Q: The target is a FeoA family protein from Dethiosulfovibrio.

Target sequence: MQNSRSMSICPSGTKGLVLVIDGGNCMRNRLADMGVFPGALVEVLRNEGGPVLLKVGSGRLALGRQMAERIMIA

Starting minibinder: SRKPVRKTVEVTAGKESATITYSADASGIRASAKFDVKKPSPAIIDEAALKFFDLVAREIAAPLRDRIAVRFDAETGKATLTDFGDELDED

Backbone model:
């Protein structure tokens, strides 16, 4: 089993690769359009109780916590 | 399908600021940020993105607030809401 954890528990400053998105095709496709897909490199900029803020490429993506819970990071 | 809403709020980080204009009506949600500098620092960009999320989340029913994503493009000042609602497991 790979060493992975939910994005929702990754502290601010975490840089990692997206391994799996635990959701249906709709969720996975919409996240992929925003740059979050298996193999993508993401950086968790803020995870302090509110939404999880990501740096994805040159942009920002703020995720509600149920979204972050479904994204597994290596 | 909702009553028109228009909000203008300011956020700050250090010496920089951003003005966020948010509006929502029957045709959708529109939001943008105007920074007080041409090349805003990461700090004010982060605060703007988080503030926009907060503004949008207040328009969403509490159980669904954890099922949204807000993409923020600092180059254009535009924000995009994706509301996943009950569709997290839909194919």

A: Every structure and binding outcome here is a prediction from a modeled interface, not a measurement.

Q: With the starting binder as the template, what comes of R to T at position 67 and E to G at position 87?

A: Predicted binding is essentially unchanged, so the template stays. Binder T67 still touches target Q66 but lacks arginine's hydrogen bond, and G87 gives up a salt bridge to target R30. Both loop interactions appear dispensable.

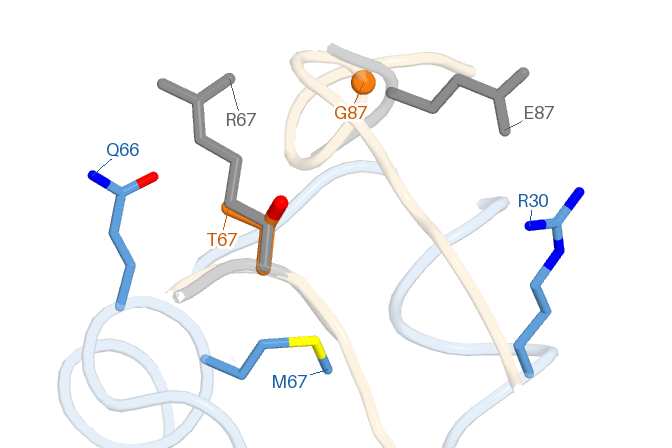
R to T at position 67 and E to G at position 87, with old side chains gray, new ones orange, and target R30, Q66 and M67 blue. Throughout, dashed lines are the polar contacts of just the one model drawn; the text goes by what most predictions agree on, which may be fewer bonds.

Q: What about I to F at position 45 with D to R at position 91?

A: The pair is computed to be unfavorable. Either residue at helix position 45 rests against target R60. At the binder's tail, R91 loses aspartate's hydrogen bond to the backbone of target N25, a possible source of the cost.

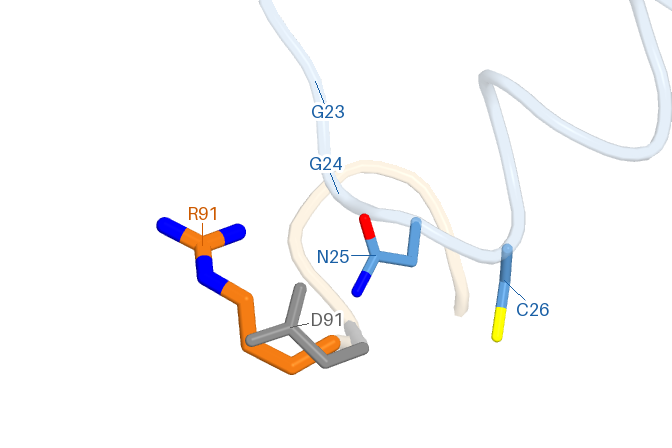
D to R at position 91, near target N25 and C26.

Q: And I to W at position 68 with F to L at position 84?

A: Predicted binding is sharply reduced. Binder strand position 68 keeps its backbone bond to target G64. Loop residue F84 lies against target M27, R30, L31, M34 and M67, whereas leucine reaches only R30 and M67. Poorer filling of this largely nonpolar patch may hurt, as may the bulky tryptophan.

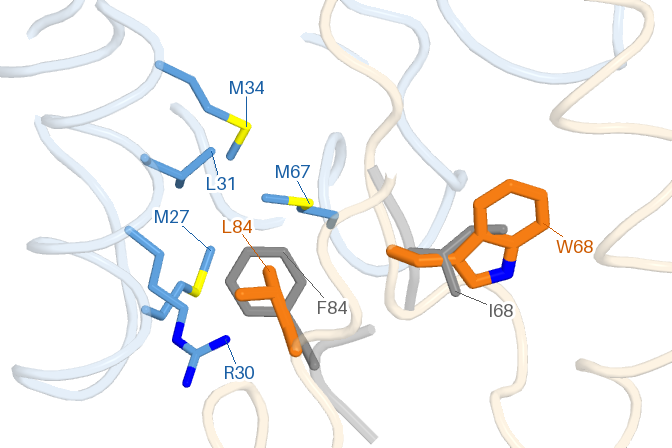
F to L at position 84 and I to W at position 68, with target M27, R30, L31, M34 and M67.

Q: How do E to D at position 47 and A to Q at position 69 fare?

A: They are predicted to be harmful. Binder D47 preserves the salt bridge to target R46. On the strand, Q69 touches target M67 instead of M34, while binder F84 loses target M27 and R30, suggesting that glutamine crowds the patch.

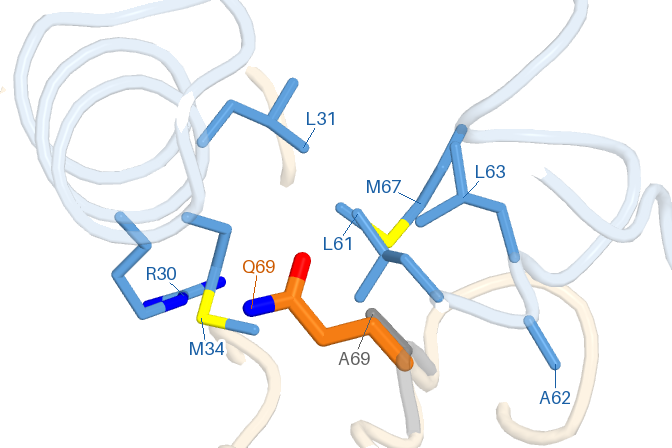
A to Q at position 69, with target R30, M34 and M67.

Q: Suppose a mutant has E to A at position 47, L to F at position 50 and A to T at position 69?

A: It is computed to be strongly unfavorable. The salt bridge to target R46 disappears, although F50 adds target L45 and T69 adds target L61 and L63. Binder F53 trades target P51 and L63 for other neighbors, so the extra bulk may disturb the helix's seating.

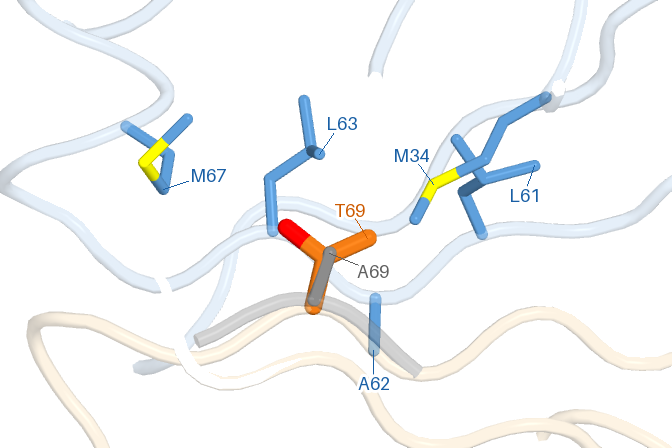
A to T at position 69, beside target M34, L61 and L63.

Q: What follows from D to E at position 46 and F to Y at position 53?

A: Predicted binding is about the same, and neither is kept. The salt bridge from binder position 46 moves from target R60 to R46. Y53 retains the ring's contacts with target P51, A62, L63 and G64 and adds a hydrogen bond to the G64 backbone, so either aromatic seems to fit.

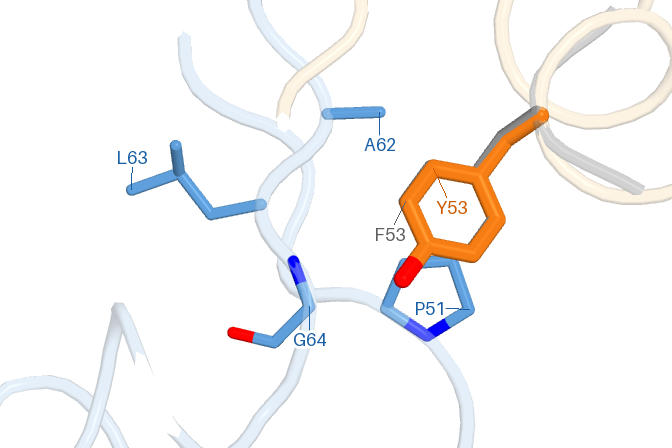
F to Y at position 53, with target P51, A62, L63 and G64.

Q: And F to A at position 72 with F to M at position 84?

A: Predicted binding is reduced. Binder A72 keeps the backbone bond to target R60, while M84 holds target M27, R30 and M67 but misses L31 and M34. Removing either ring could be responsible.

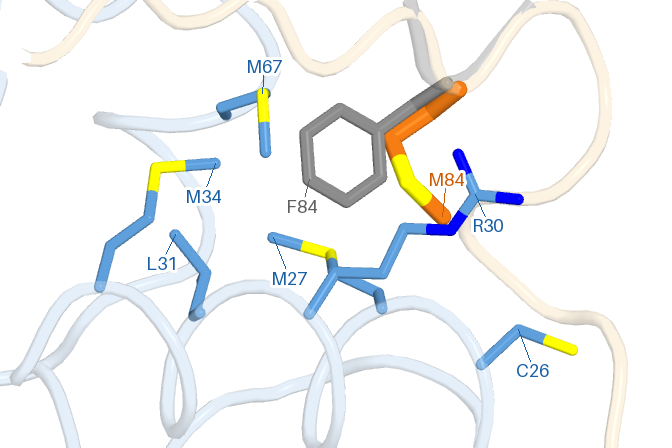
F to M at position 84, with target M27, R30, M34 and M67.

Q: What of P to A at position 63, R to A at position 71 and F to Y at position 84?

A: This mutant is predicted to be very harmful. A63 loses a glancing contact with target Q66, A71 loses a hydrogen bond to the backbone of target D33, and Y84 misses target L31 and M34. A hydroxyl may suit that greasy patch poorly, though its effect is not isolated.

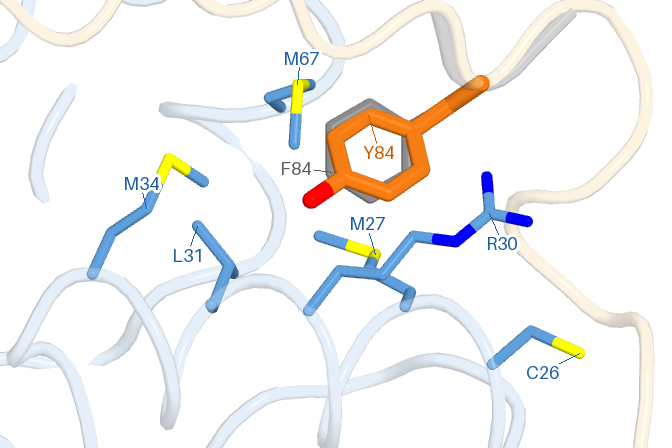
F to Y at position 84, with target M27, L31, M34 and M67.

Q: How about D to F at position 46 and F to I at position 53?

A: Predicted binding is greatly reduced. F46 cannot form the salt bridge to target R60, and I53 touches only target P51. Binder L50 also leaves target R46 and L53, suggesting a shifted helix.

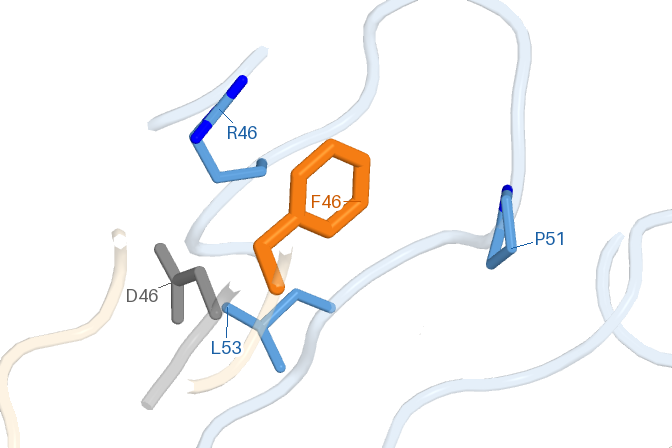
D to F at position 46, with the old binder overlaid on the new pose, near target R46, P51 and L53.

Q: What happens with R to F at position 71, A to P at position 74 and T to A at position 82?

A: Predicted binding is improved, and this mutant becomes the template. F71 gives up the bond to target D33 but spreads across target M34, G59, R60 and L61. P74 gains target S58, while A82 keeps target M34 and releases R30. Broader packing along the target strand plausibly helps, though no single replacement can be credited. Binder F84 loses target L31 and M34 here too, so that loss alone cannot explain the earlier setbacks.

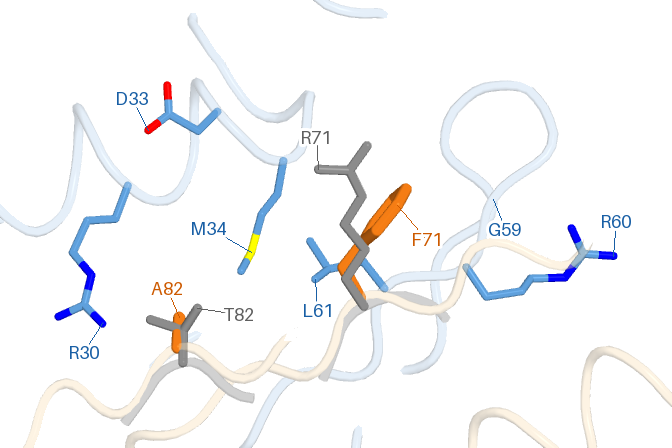
R to F at position 71 and T to A at position 82, with target R30, M34, R60 and L61.

Q: On that template, what about L to V at position 50, T to N at position 80 and A to P at position 82?

A: The combination is computed to be unfavorable. The shorter V50 keeps target L53 but loses R46, and N80 no longer grazes target M34. P82 still meets M34, but proline lacks a backbone NH and may weaken the binder's strand.

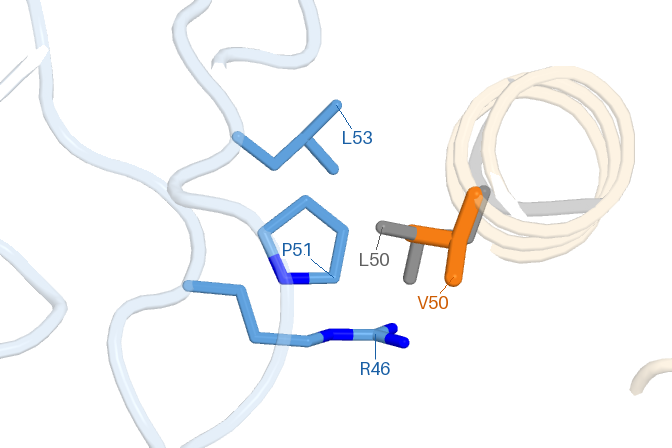
L to V at position 50, near target R46, P51 and L53.

Q: And F to I at position 52 with E to A at position 75?

A: Together they are predicted to be helpful, and both join the template. Neither new residue holds a target contact, and E75 only brushes target S58 beforehand. Binder D66 gains a backbone bond to target R65, but the replaced residues' own contacts do not explain the improvement.

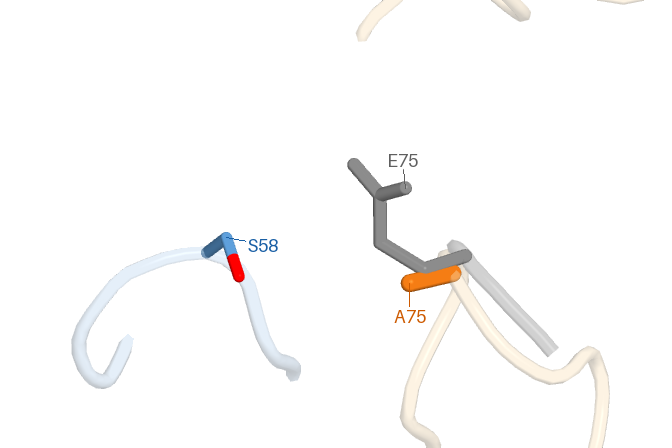
E to A at position 75, near target S58.

Q: What do T to E at position 21, L to N at position 81 and D to N at position 83 do?

A: They leave predicted binding about unchanged and are not kept. E21 is off the interface, and N81 only skims target M34. N83 gains a backbone hydrogen bond to target R30, perhaps offset by binder A82 losing M34.

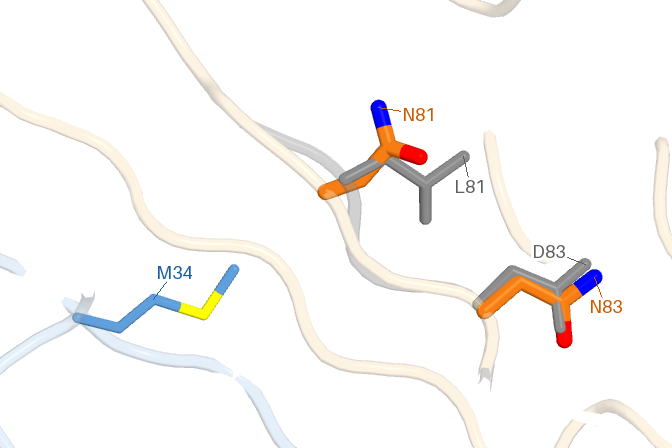
L to N at position 81 and D to N at position 83, with target M34.

Q: What if D to N at position 83 comes with I to V at position 44?

A: That is computed to be neutral, and the template stands. Helix position 44 has no lasting target contact, and N83 merely grazes target R30, as aspartate does.

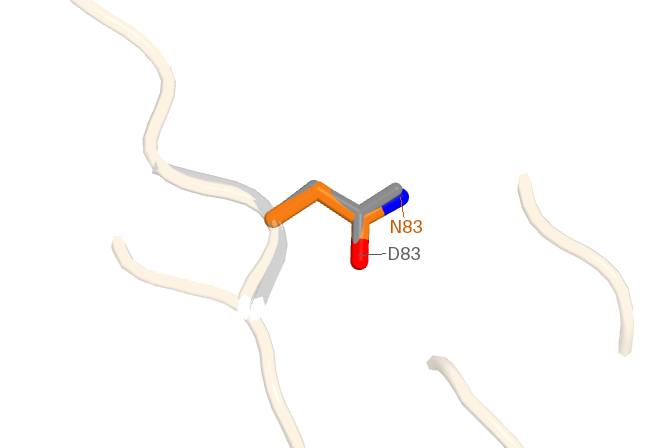
D to N at position 83 of the binder.

Q: And L to N at position 81 with A to P at position 61?

A: The pair is predicted to be harmless, without a gain to keep. Loop position 61 stays off the target. N81 makes a backbone hydrogen bond to target R30, while binder A82 again loses target M34.

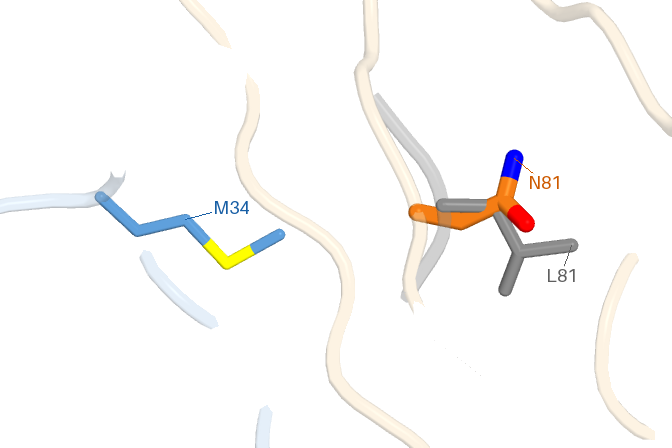
L to N at position 81, near target M34.

Q: How about E to T at position 10, Y to F at position 22 and A to E at position 62?

A: Predicted binding is effectively unchanged, as is the template. None of these positions engages the target. Binder D66 loses its bond to target R65, suggesting that bond matters little.

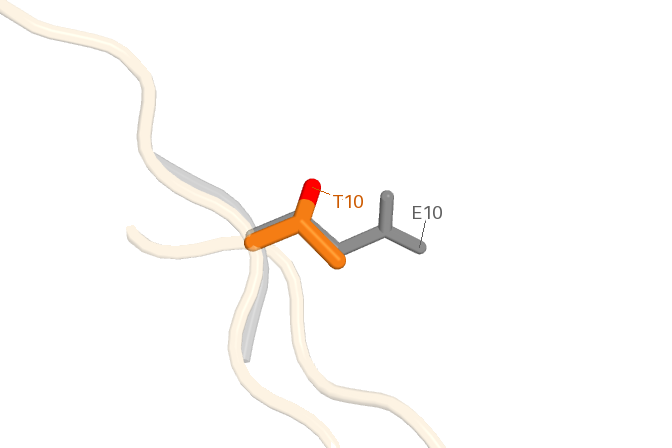
E to T at position 10 of the binder.

Q: What comes of P to R at position 42 and E to L at position 47?

A: The mutant is computed to be neutral and is not adopted. R42 only brushes target E43, L45 and R60. L47 drops the salt bridge to target R46, which therefore looks optional.

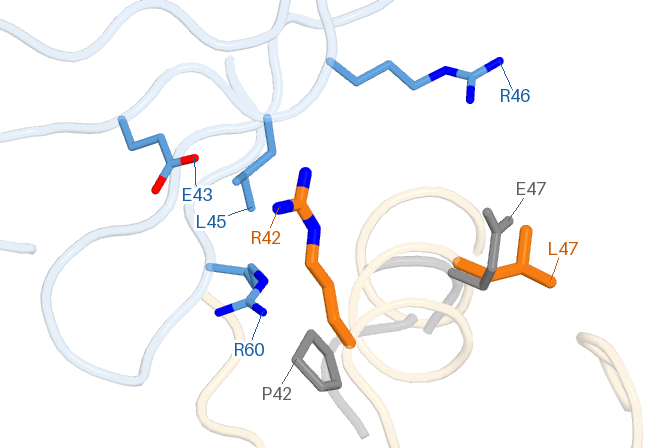
P to R at position 42 and E to L at position 47, with target E43, L45, R46 and R60.

Q: And A to L at position 49, A to T at position 69 and F to V at position 72?

A: These are computed to be highly unfavorable. L49 extends beyond target R60 to L61 and A62, and T69 presses on target M34, L61 and L63, where alanine makes only light contact. V72 keeps its backbone bond to target R60, but binder F71 loses that residue. Crowding is plausible, though losing the F72 ring may also matter.

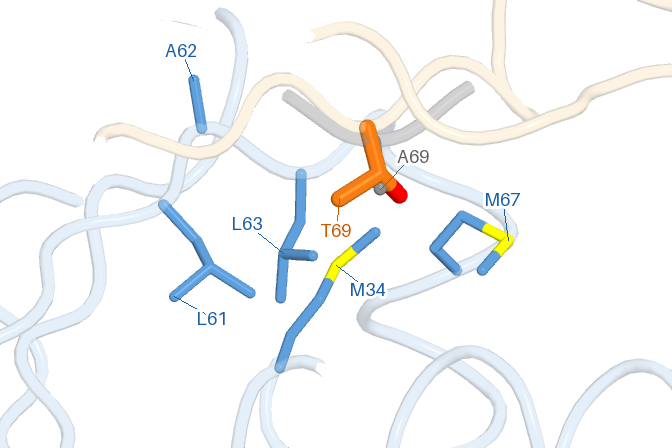
A to T at position 69, with target M34, L61 and L63.

Q: Which design comes out best overall?

A: It is the template carrying F to I at position 52, R to F at position 71, A to P at position 74, E to A at position 75 and T to A at position 82. Its predicted binding is greatly improved over the start, and its interface is modeled with confidence.

Final sequence: SRKPVRKTVEVTAGKESATITYSADASGIRASAKFDVKKPSPAIIDEAALKIFDLVAREIAAPLRDRIAVFFDPATGKATLADFGDELDED

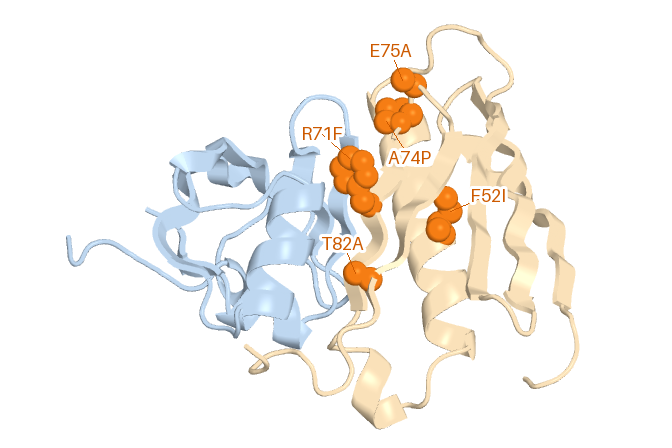
The final complex, with the target pale blue, the binder pale orange and the replaced side chains as orange spheres.

Q: What does this target want from a binder?

A: The predictions favor a strand whose backbone at positions 68, 70 and 72 pairs with target G64, A62 and R60. Around it they favor nonpolar packing: binder F71 and A82 on target M34, binder P74 on target S58, and binder F84 against target M27, R30 and M67. On the helix, they favor an aromatic at 53 over target P51, leucine at 50 and an acid at 46 near the target's arginines. The binder's tail adds backbone bonds to target G24 through C26 and a salt bridge from D89 to target R70.

Because the replacements come in groups, the cautions are inferences: avoid enlarging A49 or A69, removing the rings at 53 or 72, replacing F84, or putting proline at 82.